Mutations in a minibinder against a fungal helicase-like domain

Target sequence: MPIPIGKFISSNVYDNKLKSQHDLTDWKVCRFVNVKGSNEKRKGTSWVNELEIETAVAIAGTLHSRGLSFRIITPYDPQKCLLETALKSKKLPSEDKCFNVDSFQGNEADYIIISLVRTAKLGFLREDRRANVMLTRCKKGMVICTNRAFIAGVAKKSLVGKLAKHVGEKAWIDSQQVRFANVNPFS

Starting binder sequence: SMAGFFRVLIAIHMELFMKRARELLAAGDYEELRRHVRENMEELAYNYRKLAEYEREDAERARRQ

In silico complex, binder last:
Amino acid sequence: MPIPIGKFISSNVYDNKLKSQHDLTDWKVCRFVNVKGSNEKRKGTSWVNELEIETAVAIAGTLHSRGLSFRIITPYDPQKCLLETALKSKKLPSEDKCFNVDSFQGNEADYIIISLVRTAKLGFLREDRRANVMLTRCKKGMVICTNRAFIAGVAKKSLVGKLAKHVGEKAWIDSQQVRFANVNPFS
Amino acid sequence: SMAGFFRVLIAIHMELFMKRARELLAAGDYEELRRHVRENMEELAYNYRKLAEYEREDAERARRQ
């Protein structure tokens, strides 16, 4: 497939070095939060992950306190419902904030918080098209709550796994920083 | 930057898309190949449109300096 025309226009050696260096240093657009100890749990025919709920809601609280708009996306409907309930219990904006991937298709938001849920098997991540939809809805930044060992292992060949490898070590934040130190993952 | 992020994501998605397309072609599974192309082309087109938008925003930002 051809590279976009805009990329070719800016392809002189100096421009490419400047863009490449800038892109590398600004990977804060795509952050990963390692939710240590998180585990998927079966819920009916689907899945939930309680520690990811706590982590995603803490991030949402931090963004909200700074006047930043957010949406939360998760592949699994029970997780979506629990995320909405958790937002309400924390007295955070919850109406029209939590979505599954399909229901958010065609929409965009400044900041996207993603809860992947699964930690043992690929599940949703097996489908590259739907993963792409999930990963392309942010306008300013995206943070993925997941298990780092899962991403580097079972999911390493998935779209998300390859993205994580490309953005590298600097993209990762431990969940303790966003839950207990109120670190803004986008700053 | 968002443009940088989209360049990376497009490259990865395209690699995975083409890998599966080549596998389907080699297997002679033309019905599944057609579905694979149809289902991914809308998302790839969306990604390229967004990339162009973010590249325009970057160029506009550079001119204001």

The target was a DNA2/NAM7 helicase-like C-terminal domain-containing protein from Agaricomycetes. The first helix of the 65-residue binder lay along a largely nonpolar target surface that included Val29, Leu135, Met142, Leu159 and Leu163. The second faced the target's more polar Glu108, Arg129, Asn132 and Arg137. All structures and binding outcomes were computed, and none was tested experimentally. Each variant was made by mutating the best binder so far, called the parent sequence.

The Leu9→Phe, Asn47→Ala variant was predicted to bind less tightly than the parent sequence. In the first helix, Phe9 kept leucine's contacts with target Leu135, Thr136 and Leu159 and added Asn132. In the second, Ala47 lost the hydrogen bond to target Asn132. Either the bulkier ring or the missing bond could have been responsible.

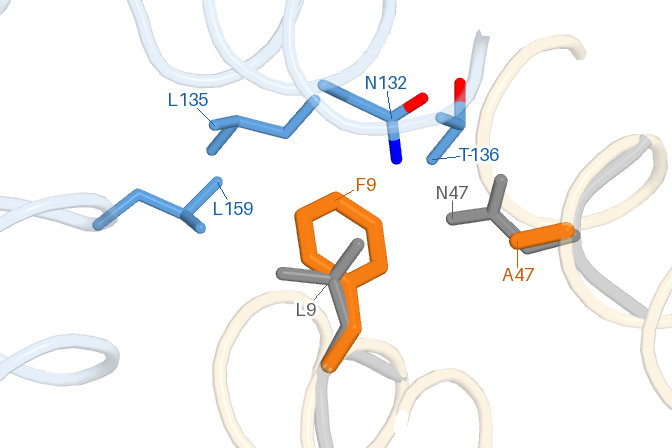
Leu9→Phe and Asn47→Ala near target Asn132, Leu135, Thr136 and Leu159, with old side chains gray, new ones orange and target residues blue. In every panel, a dashed line is a polar contact in that particular model; a bond that most other predictions lack is treated as absent in the text.

Glu39→Arg with Glu43→Asp, both in the second helix, had no clear effect on predicted binding. Glu43 had reached target Gln105, Arg129, Val133 and Arg137, whereas the shorter Asp43 formed only a salt bridge with Arg129. Arg39 placed a like charge against that same arginine, and the binder shifted. The new bridge may have offset the losses.

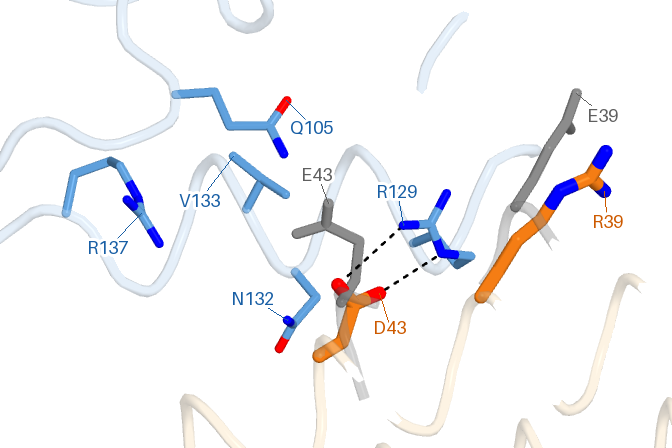
Glu39→Arg and Glu43→Asp with target Gln105, Arg129, Val133 and Arg137.

With His13→Asp and Glu39→Asp, modelled binding weakened. His13 in the first helix had rested against target Asn132, which Asp13 only grazed, while position 39 stayed at the edge of target Arg129. The binder moved, and its Leu9 lost target Leu135. A short, charged side chain may have covered the surface at position 13 poorly, although that mutation was not isolated.

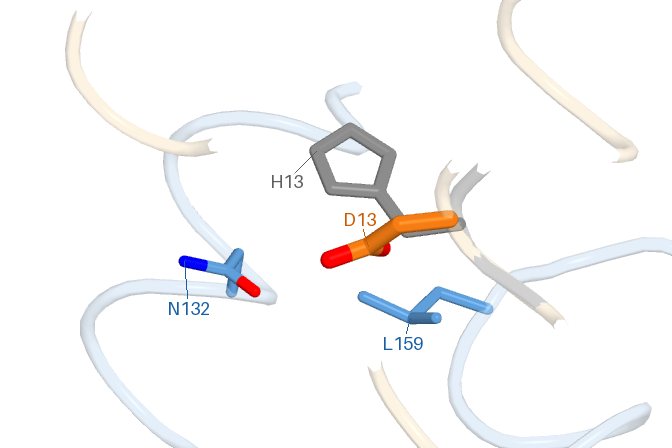
His13→Asp with target Asn132 and Leu159.

Val8→Asn with Glu55→Phe gave a poorer predicted binder than the parent sequence. Asn8 kept valine's contact with target His166 and formed hydrogen bonds to it and Asp26. Phe55, at a previously unengaged position, merely brushed target Tyr14. The binder shifted and its Arg7 lost a salt bridge to target Asp23, changes that the added hydrogen bonds apparently did not repay.

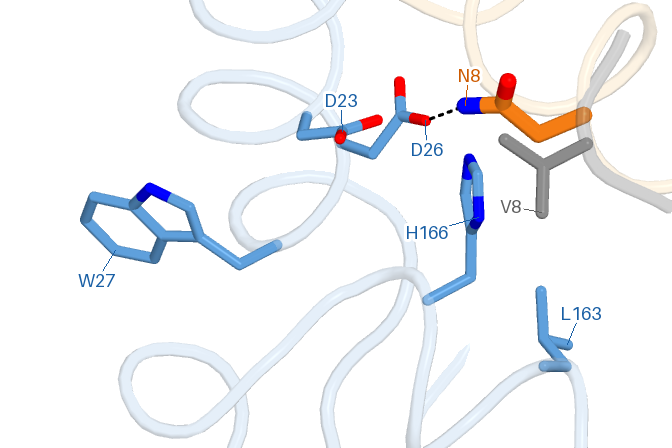
Val8→Asn with target Asp23, Asp26 and His166.

The Gly4→Arg, Leu51→Arg variant was expected to bind about as well as the parent sequence. Gly4 had skimmed target Asp23, Arg4 skimmed both Asp23 and Asp26, and position 51 had no lasting contact in either form. The bridge from binder Arg7 to target Asp23 disappeared again, suggesting that it was dispensable.

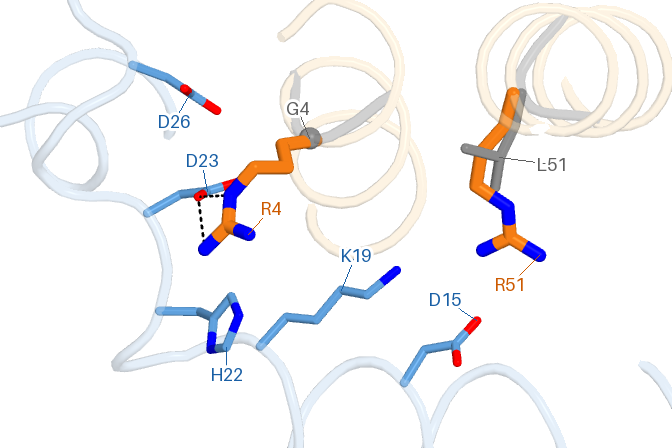
Gly4→Arg and Leu51→Arg with target Asp15, Lys19, Asp23 and Asp26.

Asn47→Asp with Asp58→Glu improved predicted binding, and this variant became the parent sequence. Asp47 retained the hydrogen bond to target Asn132, while position 58 stayed off the interface. A carboxylate can accept a stronger hydrogen bond than an amide, making Asp47 the likelier contributor, but the unchanged contacts did not settle this.

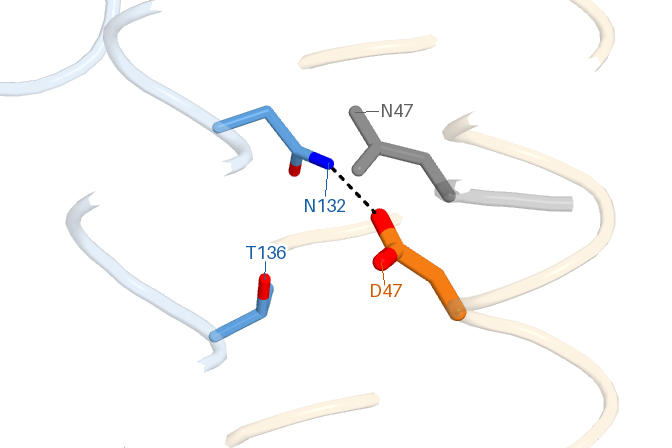
Asn47→Asp with target Asn132 and Thr136.

With Gly4→Arg and Glu55→Ile, computed binding held steady, and neither was kept. Position 4 traded a glancing contact with target Asp23 for similar ones with Thr25 and Asp26, and position 55 lost its faint contact with target Lys19. Both positions appeared peripheral.

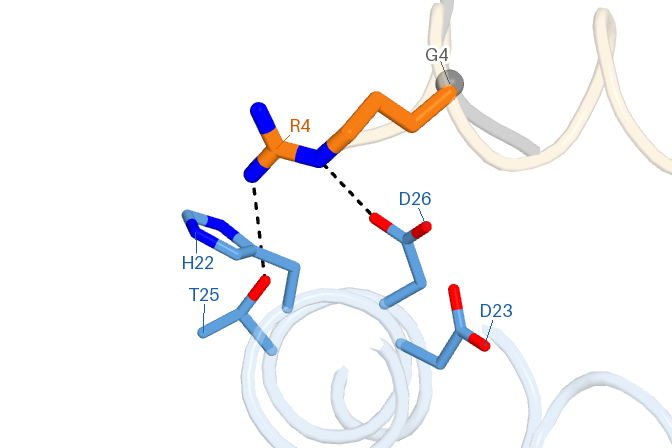
Gly4→Arg with target Asp23, Thr25 and Asp26.

Val8→Gln with Lys50→Tyr produced a far poorer predicted binder. Gln8 hydrogen-bonded to target His166 but lost valine's contact with Ser20. In the second helix, Tyr50 replaced a salt bridge to target Glu108 with a hydrogen bond. The binder shifted, and its Met14, Phe17 and Met18 lost contacts with target Val13 or Ile9. The missing charge pair and the polar residue at position 8 were both plausible causes.

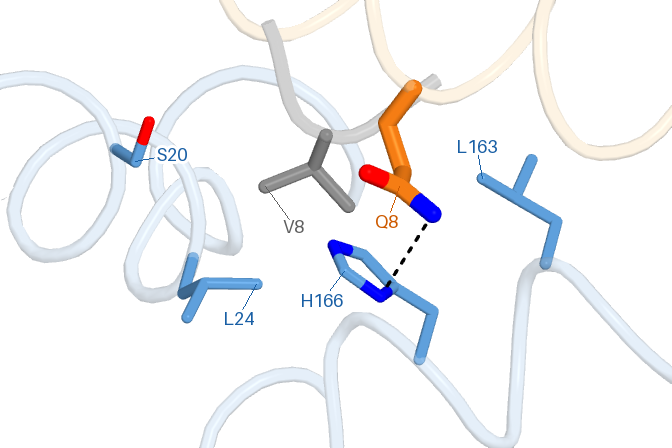
Val8→Gln with target Ser20, Leu163 and His166.

The Leu9→Tyr, Asn40→Asp variant was predicted to bind less tightly than the parent sequence. Tyr9 kept target Leu135 and Leu159, added Thr136 and Leu163, and hydrogen-bonded to Asn132, but binder Ile12 lost target Leu159. Position 40 still only grazed target Arg129. Both variants with a ring at position 9 had now fared worse, suggesting that leucine fitted better, though each carried a second mutation.

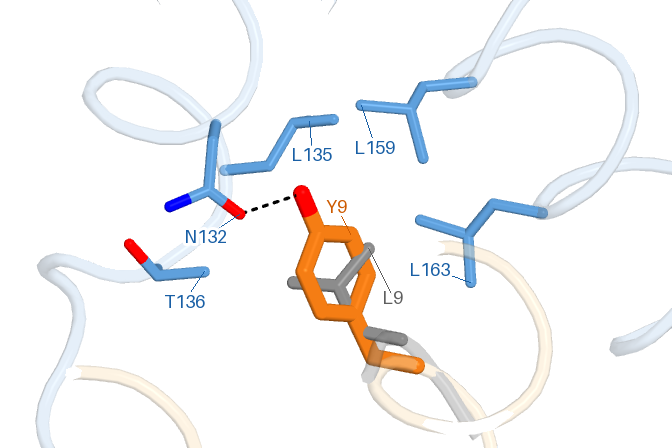
Leu9→Tyr with target Asn132, Leu135, Thr136, Leu159 and Leu163.

Met2→Val with Asn40→Met left predicted binding essentially unchanged and was not retained. At the start of the first helix, Val2 kept target Val29 and Lys140 but no longer reached Cys138 or Lys139. Met40 gave up a marginal contact with target Arg129. Methionine's extra length at position 2 seemed unnecessary.

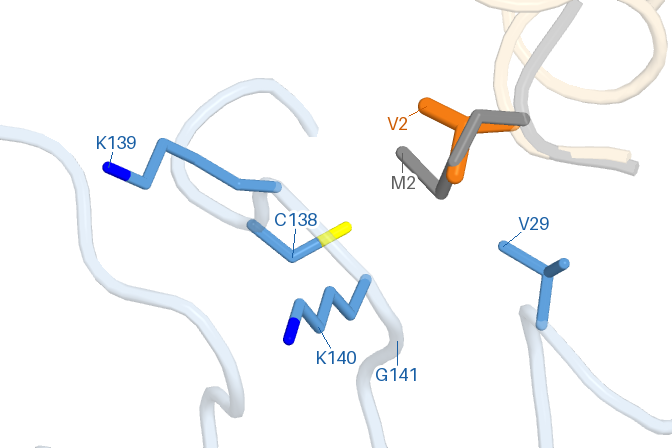
Met2→Val with target Val29, Cys138, Lys139 and Lys140.

With Arg7→Met and Asp47→Asn, modelled binding weakened. Position 7 exchanged target Lys19 and the Asp23 salt bridge for contacts with Leu18 and His22, and packing elsewhere rearranged. Asn47 still hydrogen-bonded to target Asn132. The result fitted a preference for aspartate at position 47, although Met7 may have contributed.

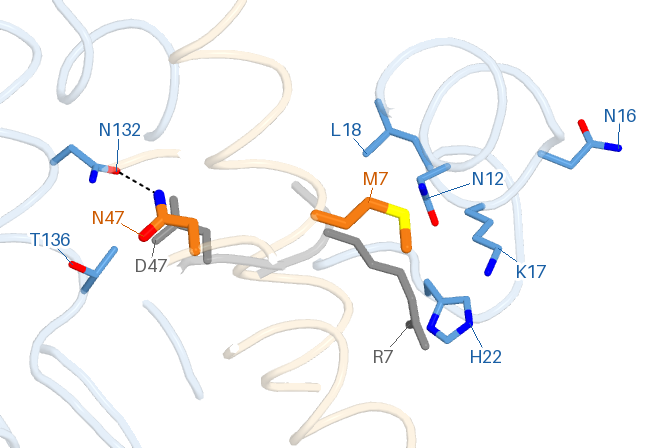
Arg7→Met and Asp47→Asn with target Leu18, His22 and Asn132.

Phe17→Arg gave a binder predicted to be on par with the parent sequence, which was kept. Phe17 in the first helix had lain against target Ile9, whereas Arg17 found no stable partner. Binder Glu39 and Glu43 gained salt bridges to target Arg129, while Glu43 lost target Gln105 and Val133. The ring's contact was presumably minor or compensated.

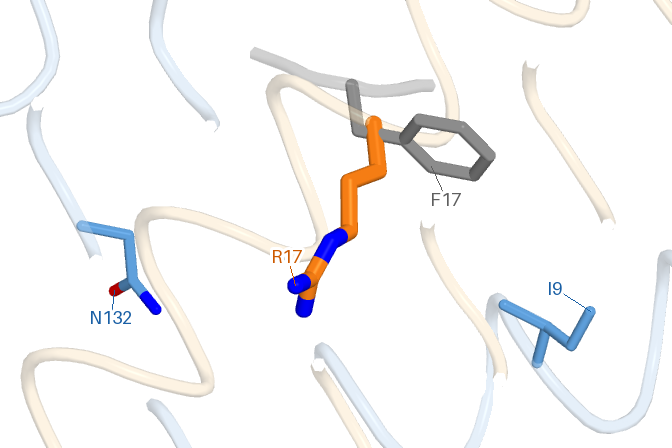
Phe17→Arg with target Ile9 and Asn132.

The Phe5→Arg variant was expected to bind far less tightly than the parent sequence. Phe5 had nestled among target Val29, Cys30, Met142 and Leu163. Arg5 hydrogen-bonded to the backbone of target Leu135 but lost Cys30 and Leu163. Placing a charge in this nonpolar pocket probably cost much more than the bond returned.

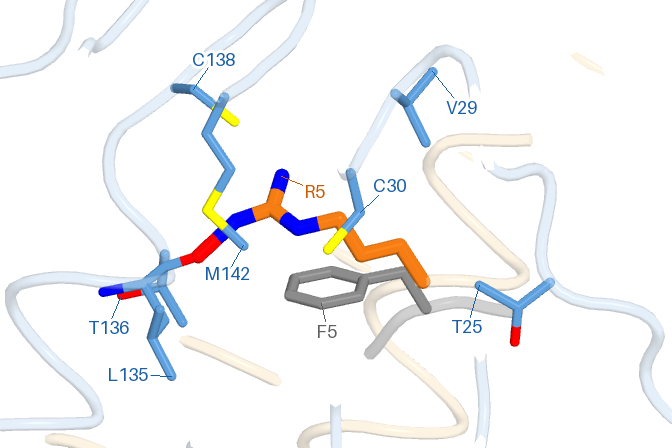
Phe5→Arg with target Val29, Cys30, Leu135 and Met142.

Phe17→Met with Tyr48→Arg improved predicted binding, and both were carried forward. Met17 preserved the contact with target Ile9. Tyr48 in the second helix had touched target Phe8 and Asn12 and hydrogen-bonded to Asn16, yet Arg48 made no persistent contact. Binder His13 gained target Asp128, and binder Ile12 lost target Leu163. These contacts did not explain the improvement.

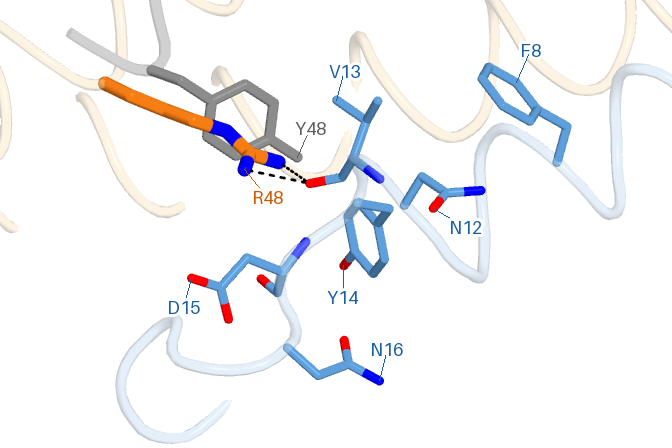
Tyr48→Arg with target Phe8, Asn12, Asp15 and Asn16.

With His13→Phe, computed binding improved, giving a new parent sequence. His13 had contacted target Asp128 and hydrogen-bonded to Asn132. Phe13 gave up that bond but lay against both residues and also reached target Arg129 and Leu159. This mutation was made alone, and the larger nonpolar ring probably helped by covering the surface more fully.

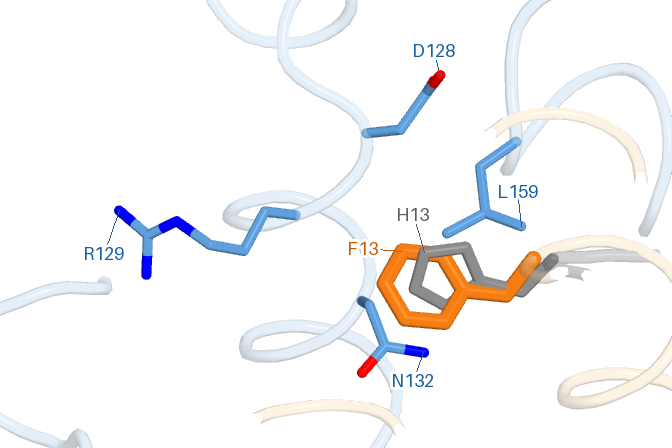
His13→Phe with target Asp128, Arg129, Asn132 and Leu159.

Met14→Lys yielded a binder predicted to match the parent sequence and was not adopted. Met14 had touched target Asn12 and Asp15, whereas Lys14 touched target Asn12 and Asn16 and hydrogen-bonded to the Asn12 backbone. This polar patch seemed to accept either long, flexible side chain.

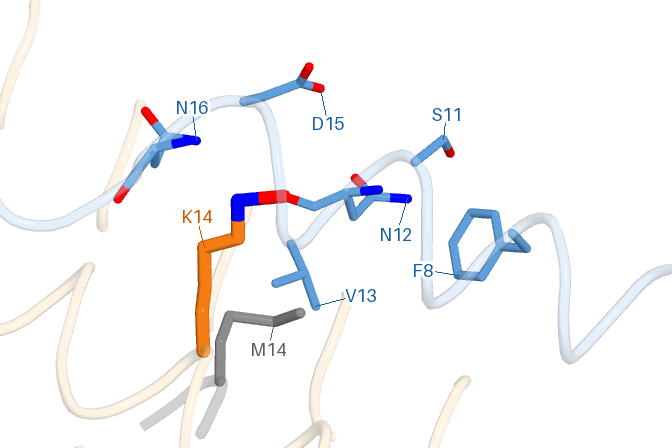
Met14→Lys with target Asn12, Asp15 and Asn16.

The Phe5→Asp, Arg48→Glu variant was predicted to bind far less tightly than the parent sequence. It could not be placed reliably on the target, so its contacts were unknown. In the parent sequence, Phe5 filled the nonpolar pocket, and Arg48 had by now formed a salt bridge with target Asp15. Aspartate probably suited the pocket poorly, as arginine had, and Glu48 may have repelled target Asp15.

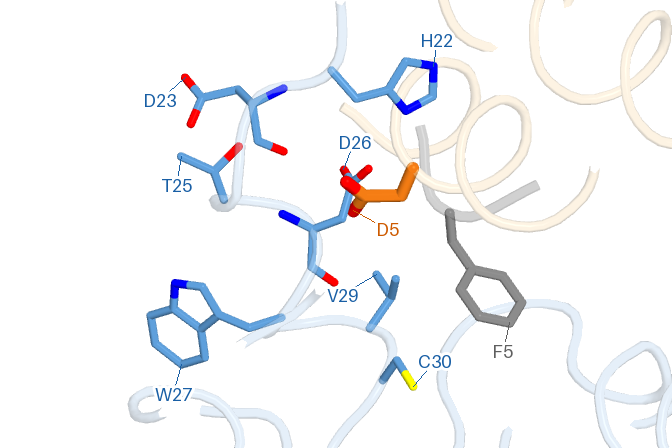
Phe5→Asp, laid onto the parent pose, with target Asp26, Val29 and Cys30.

The best design overall carried His13→Phe, Phe17→Met, Asn47→Asp, Tyr48→Arg and Asp58→Glu. It was predicted to bind far better than the starting binder, with a confidently modelled interface.

Final binder sequence: SMAGFFRVLIAIFMELMMKRARELLAAGDYEELRRHVRENMEELAYDRRKLAEYEREEAERARRQ

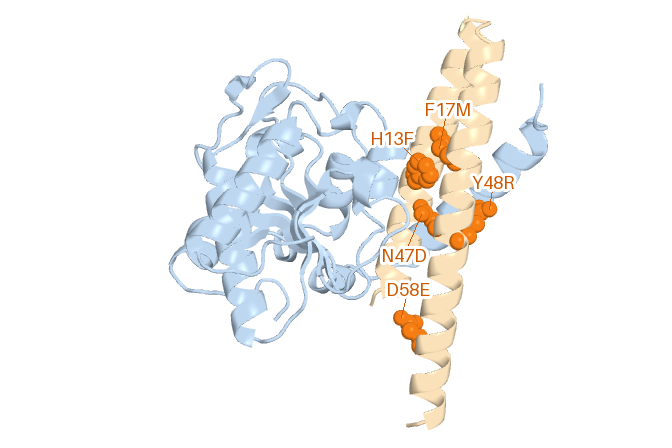
The final complex, with the target pale blue, the binder pale orange and side chains that differ from the start as orange spheres.

The predictions favored a nonpolar face on the binder's first helix. The clearest evidence supported Phe5, in the pocket of target Val29, Cys30, Met142 and Leu163, and Phe13, across target Asp128, Arg129, Asn132 and Leu159. Paired mutations gave less direct support to binder Val8 against target His166 and binder Leu9 against target Leu135 and Leu159. On the second helix, they favored complementary polar groups: Asp47 for target Asn132, Lys50 for target Glu108 and possibly Arg48 for target Asp15. Binder positions 2, 4, 14, 17 and 51 tolerated the substitutions tried. The predictions argued most strongly against a charge at position 5, and more tentatively against amides at 8, aromatic rings at 9, aspartate at 13 and loss of charge at 47 or 50. Extra hydrogen bonds alone were a poor guide to a better predicted binder.